Substitutions in a nanobody designed against tRNA(adenine(34)) deaminase

The target was tRNA(adenine(34)) deaminase: MWSESDLQHLRRAIELAEEALKSGDEPFGSVLVSAEGKVLAEDRNRIVATGDNTRHPEFELARWAAENLTPEQRREATVYTSGEHCPMCAAAHAWVGLGRIVYASSSRQLSRWLREMGLSQPPVSTLSIREIAPGVPVEGPVPELVDQVHALHRRRHQTNQ

The starting nanobody, numbered sequentially along its chain, was: EVQLVESGGGLVQPGGSLTLSCAASGFTFSDYVMAWYRQAPGKKRELVAGIFSGGQANYMDSVKGRFTISRDNAKNSVYLQMNSLRAEDTAVYYCARGRRGFLYSKKGTHWGQGTLVTVSS

All structures and effects on binding described here were inferred by computation, and none was measured.

The first variant combined Arg99→Asn and Arg100→Ser in the nanobody's CDR3. Arg99 had formed a salt bridge with target Glu60, while Arg100 had rested against the like-charged target Arg46. The pair was predicted to be severely damaging, and the starting design remained the template. No reliable binding mode emerged, so the structure offered no explanation, and neither substitution could be blamed individually.

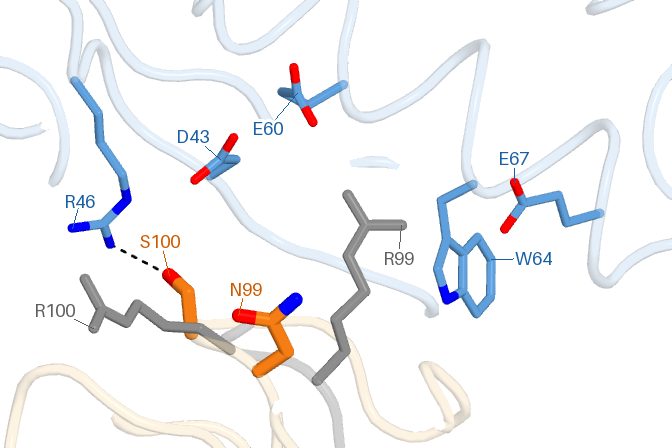
Arg99→Asn and Arg100→Ser with target Arg46, Glu60 and Glu67, showing old side chains in gray, new ones in orange and target residues in blue. The close-ups each come from a single predicted structure, whose polar contacts are dashed; the text goes by what most predictions agree on, which may be fewer bonds.

In CDR2, Asn58→Trp replaced a residue that lay against target Lys38 and hydrogen-bonded to the backbone of target Val39. Predicted binding was essentially unchanged, and the template kept Asn58. Tryptophan still touched Lys38, but the bond to Val39 disappeared, as did one from the backbone of binder Lys106 to target Asn68. Either these bonds contributed little or the broad indole ring made up for them.

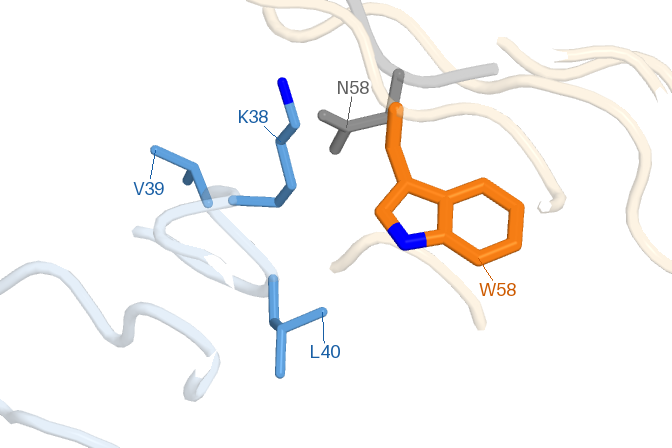
Asn58→Trp beside target Lys38, Val39 and Leu40.

Phe102→Arg put a charge in CDR3 where an aromatic ring had sat among target Ala41, Glu60, Leu61 and Trp64. This was computed to be favorable, and the variant became the template. Arginine stayed against Trp64, formed a salt bridge with target Asp43 and hydrogen-bonded to the backbone of target Glu42. In this version of the loop, those polar interactions apparently outweighed the reduced packing, along with the loss of binder Arg99's bridge to Glu60 and of binder Arg100's packing against target Arg46.

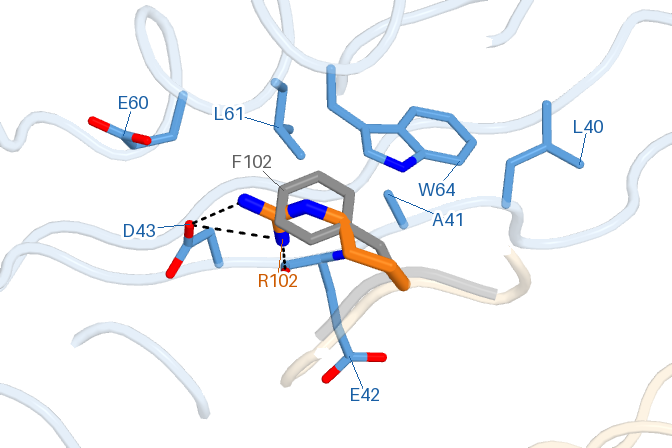
Phe102→Arg among target Ala41, Glu42, Asp43, Glu60, Leu61 and Trp64.

Gly101→Leu and Leu103→Val changed the residues on either side. Gly101 had made a main-chain hydrogen bond with target Glu42, and Leu103 had done the same with target Leu40 while also leaning on it. Predicted binding was greatly reduced, and neither substitution was kept. The nanobody could not be placed with any certainty. This stretch of CDR3 had paired with a target strand, backbone to backbone, and added bulk at 101 or branching at 103 may have disturbed the pairing.

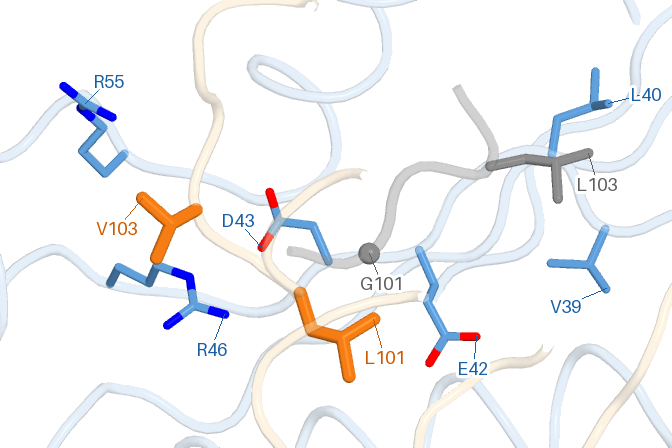
Gly101→Leu and Leu103→Val laid onto the template's pose, with target Leu40, Glu42, Asp43 and Arg46.

Gln56→Leu altered a CDR2 residue that touched target Val39. It was predicted to be tolerated without benefit, so the template stayed as it was. Leucine made the same contact, suggesting that the glutamine's amide was not needed there.

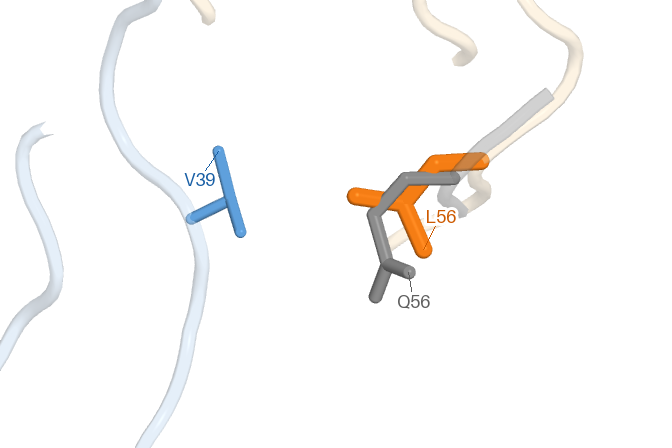
Gln56→Leu next to target Val39.

Another variant paired Gln56→Val, at that Val39 contact, with Arg102→Tyr, where arginine had engaged target Glu42, Asp43 and Trp64. Together they were predicted to strengthen binding, and both entered the template. Val56 still touched Val39. Tyr102 settled against target Ala41, Asp43, Leu61 and Trp64 and hydrogen-bonded to Asp43, while binder Arg99 recovered its salt bridge with target Glu60. Tyrosine plausibly combined aromatic packing with a polar link to Asp43, although this variant did not separate its contribution from the valine's.

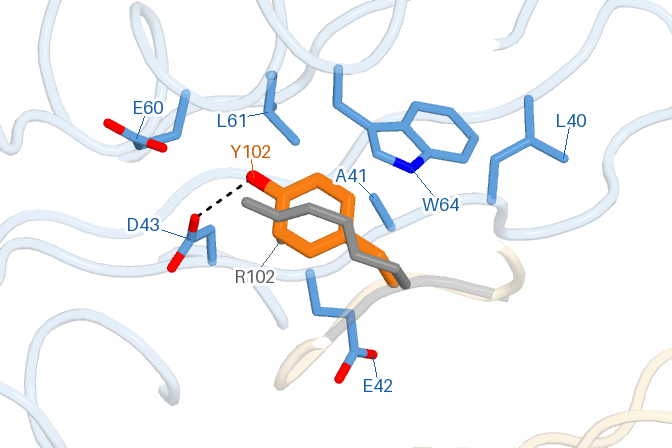
Arg102→Tyr with target Ala41, Asp43, Glu60, Leu61 and Trp64.

Phe52→Arg replaced a CDR2 ring that lay across target Val39, Leu40, Ala41 and Glu42. The substitution was computed to be highly unfavorable and was dropped. No convincing complex was obtained. A flexible, charged side chain was probably a poor replacement for a flat ring on this largely nonpolar stretch, even with a glutamate nearby.

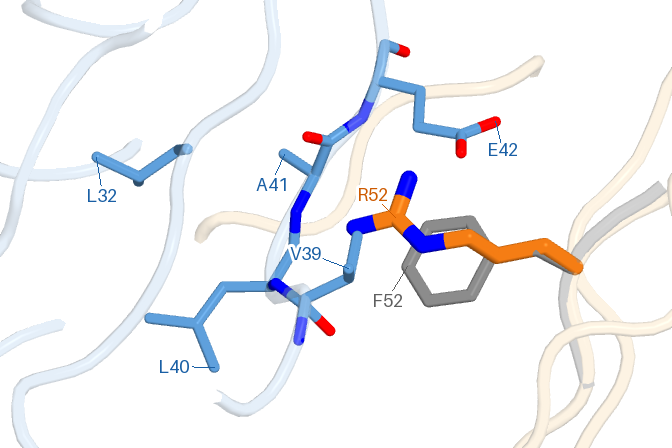
Phe52→Arg superimposed on the template's pose, with target Val39, Leu40, Ala41 and Glu42.

Lys107→Ala shortened a CDR3 side chain that only grazed target Glu67. Predicted binding stayed about level, and the template retained lysine. Alanine made no persistent contact with the target, consistent with a peripheral position that contributed little.

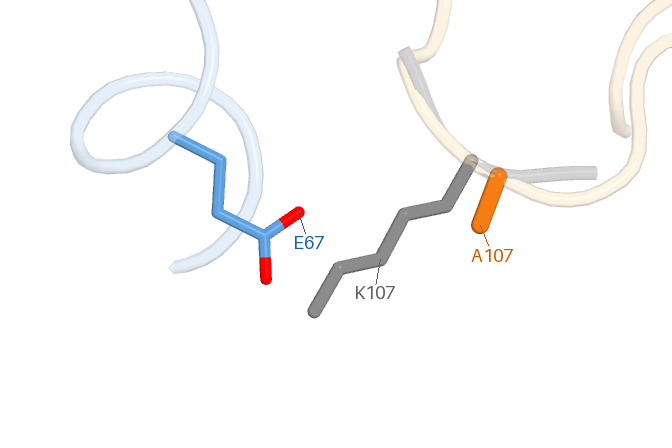
Lys107→Ala near target Glu67.

Tyr102→Phe removed the hydroxyl from the ring that sat against target Ala41, Leu61 and Trp64 and bonded to target Asp43. This was predicted to weaken binding, so tyrosine stayed. Phenylalanine occupied much the same site, touching target Glu60 but no longer Asp43, and binder Arg100 again pressed against target Arg46. Because the two designs differed only by that hydroxyl, the comparison argued that the hydrogen bond to Asp43 was worth having.

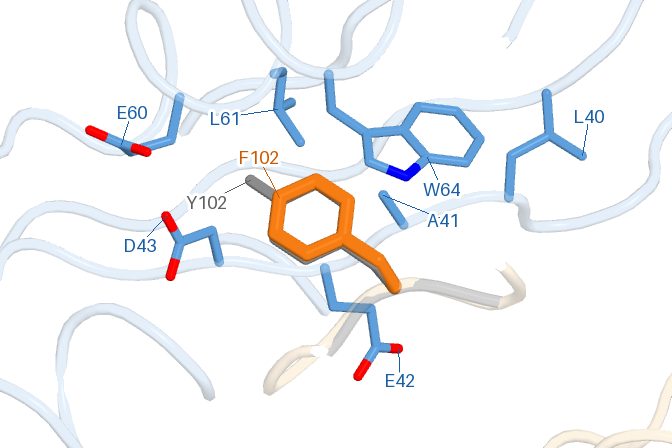
Tyr102→Phe among target Ala41, Asp43, Glu60, Leu61 and Trp64.

Gly101→Met, made on its own, added a side chain where the binder's backbone bonded to that of target Glu42. It was predicted to be very damaging, and glycine was retained. The modelling gave no dependable arrangement of the two proteins. Glycine allows a close approach and backbone angles that other residues disfavor, and either property could explain why even flexible methionine was not accommodated.

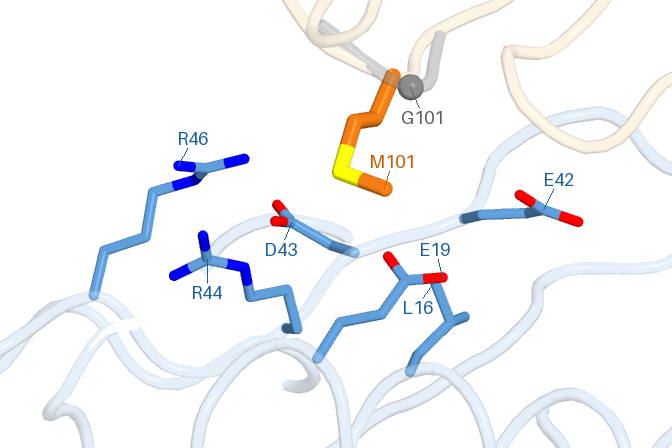
Gly101→Met with target Glu42, Asp43, Arg44 and Arg46.

Arg100→Gly and Thr109→Ile were made together in CDR3. Arg100 had been close to the positive charge of target Arg46, whereas Thr109 had no lasting contact with the target. The combination was predicted to be advantageous and became the template. Neither new residue held on to the target, but binder Asp31 gained a salt bridge with Arg46, binder Arg99 switched its bridge from target Glu60 to Glu67, and binder Tyr102 added a hydrogen bond to the backbone of target Leu61. Removing the repulsion may have freed Arg46 for an acidic partner. Still, Ile109 could have contributed, and the first variant had also removed Arg100 with a very different result.

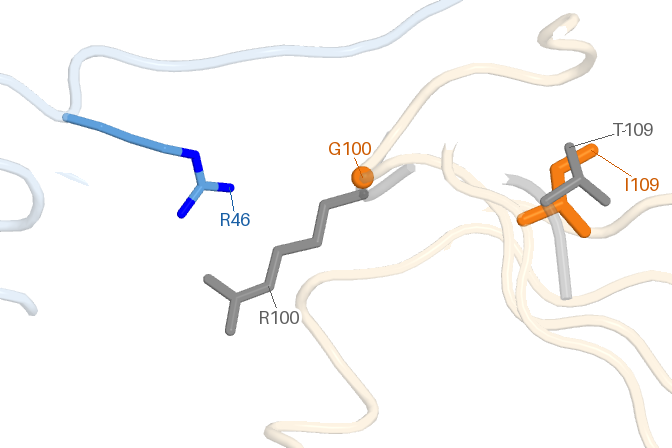
Arg100→Gly and Thr109→Ile, shown with target Arg46.

Tyr102→Arg returned arginine to a position where the ring now contacted target Ala41, Asp43, Leu61 and Trp64, with hydrogen bonds to Asp43 and the Leu61 backbone. Predicted binding was sharply reduced, and Tyr102 was kept. There was no trustworthy complex to inspect. Arginine had earlier improved on phenylalanine, but the binder had since acquired Val56, Gly100 and Ile109, so its value seemed to depend on context. Perhaps a loop with an extra glycine relied more on a rigid ring to anchor it.

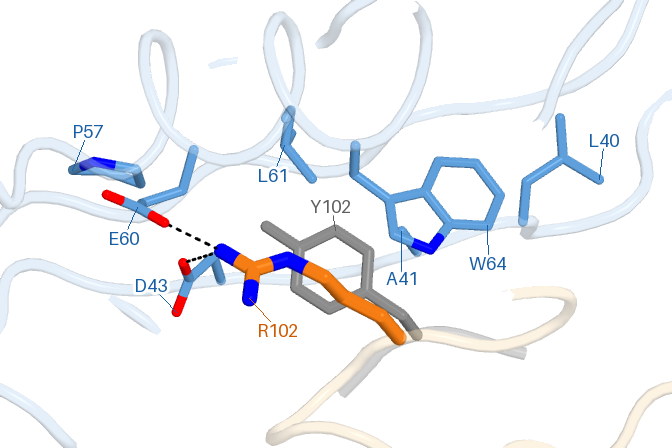
Tyr102→Arg with target Ala41, Asp43, Pro57, Glu60, Leu61 and Trp64.

Arg99→Pro replaced the binder side chain that formed the salt bridge with target Glu67. Predicted binding was improved, and proline was carried forward. Pro99 had no stable contact of its own, but the rest of CDR3 adjusted. Tyr102 reached target Glu60, Tyr104 took over from Leu103 in lying against target Leu40, and Ser105 hydrogen-bonded to target Trp64. The bonds from Tyr102 to the target Leu61 backbone and from the Tyr104 backbone to Trp64 were lost. Proline restricts the main chain, and it may have favored a loop shape that was worth more than the salt bridge.

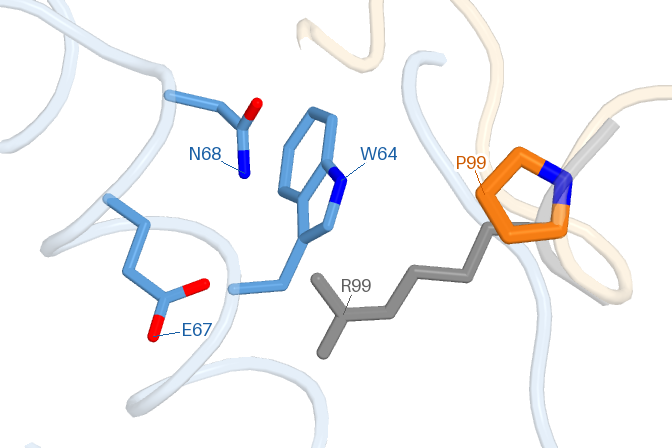
Arg99→Pro with target Trp64, Glu67 and Asn68.

Val56→Thr and Gly98→Gln changed, respectively, a CDR2 residue resting on target Val39 and a CDR3 residue with no regular target contact. They were computed to be roughly neutral, and neither was adopted. Threonine, similar in shape to valine, kept the Val39 contact, and Gln98 found no consistent partner on the target.

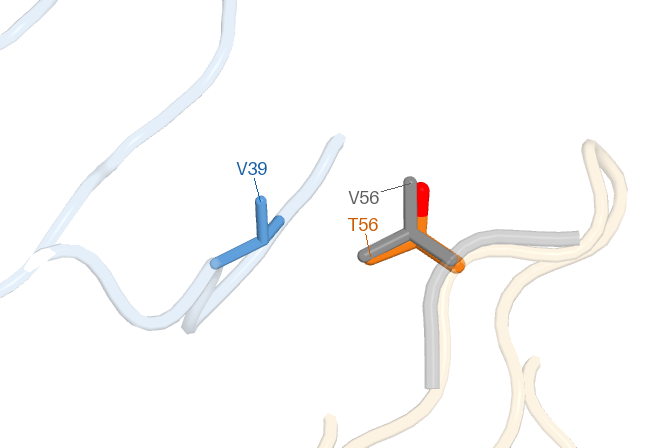
Val56→Thr beside target Val39.

Gly101→Ile introduced a branched side chain at the binder's main-chain link to target Glu42. This was predicted to weaken binding drastically, and the template was left alone. No well-defined complex resulted. As with methionine, the likely difficulty was a lack of room or a backbone conformation suited to glycine.

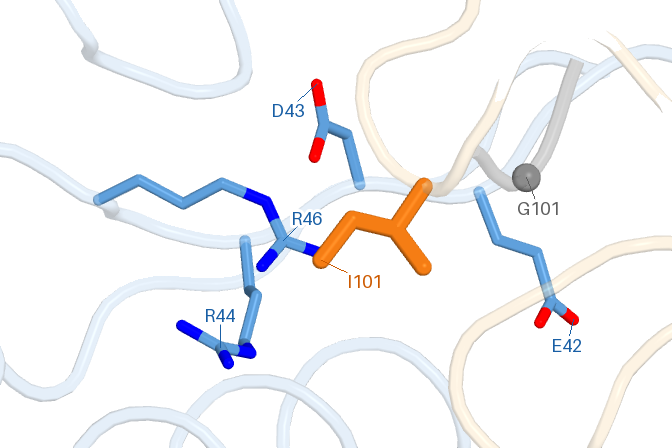
Gly101→Ile laid onto the template's pose, with target Glu42, Asp43, Arg44 and Arg46.

Gly101→His and Leu103→Gly altered the binder residues whose backbones paired with target Glu42 and Leu40. The variant was computed to be strongly unfavorable and was not kept. Its position on the target could not be established. Losing Gly101 may have been enough, given the other substitutions there, although extra flexibility at 103 could also have loosened the pairing.

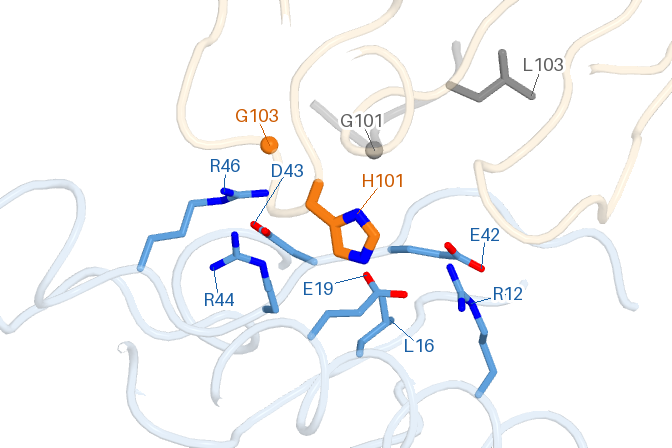
Gly101→His and Leu103→Gly superimposed on the template's pose, with target Glu19, Glu42, Asp43, Arg44 and Arg46.

The best design overall carried Gln56→Val, Arg99→Pro, Arg100→Gly, Phe102→Tyr and Thr109→Ile. Its predicted binding was greatly improved over the start, and its interface was modelled with confidence. Its sequence was: EVQLVESGGGLVQPGGSLTLSCAASGFTFSDYVMAWYRQAPGKKRELVAGIFSGGVANYMDSVKGRFTISRDNAKNSVYLQMNSLRAEDTAVYYCARGPGGYLYSKKGIHWGQGTLVTVSS

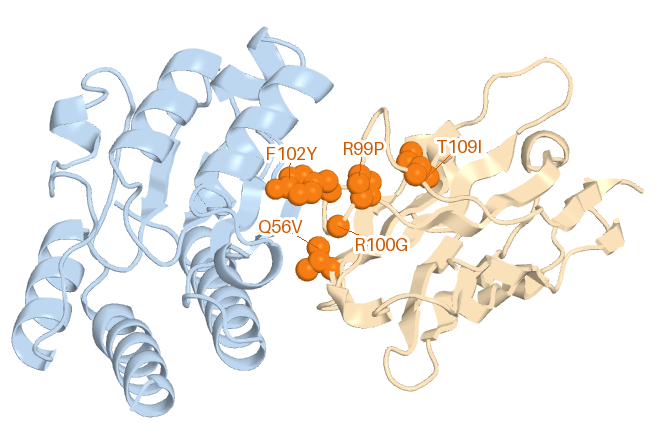
The whole final complex, with the target in pale blue, the binder in pale orange and side chains that differ from the start as orange spheres.

The predictions favored a binder that followed the target from Lys38 to Asp43 and reached onto the helix bearing Glu60, Leu61 and Trp64. In CDR3, that meant glycine at 101, backbone pairing through Gly101 and Leu103, and tyrosine at 102, with a ring for the nonpolar surface and a hydroxyl for target Asp43. In CDR2, they favored aromatic Phe52 across the target strand, while positions 56 and 58 were more permissive, as was 107 in CDR3. Binder Ser53, Tyr104, Ser105 and Lys106 contacted target Arg12, Leu40, Trp64 and Asn68, respectively, but were never varied.

The predictions also favored proline at 99, probably for loop shape, and Gly100 together with Ile109, which removed a positive charge from beside target Arg46. They disfavored every side chain tried at 101, arginine at 52, the pairing of Asn99 with Ser100, and exchanging Tyr102 for either phenylalanine or arginine.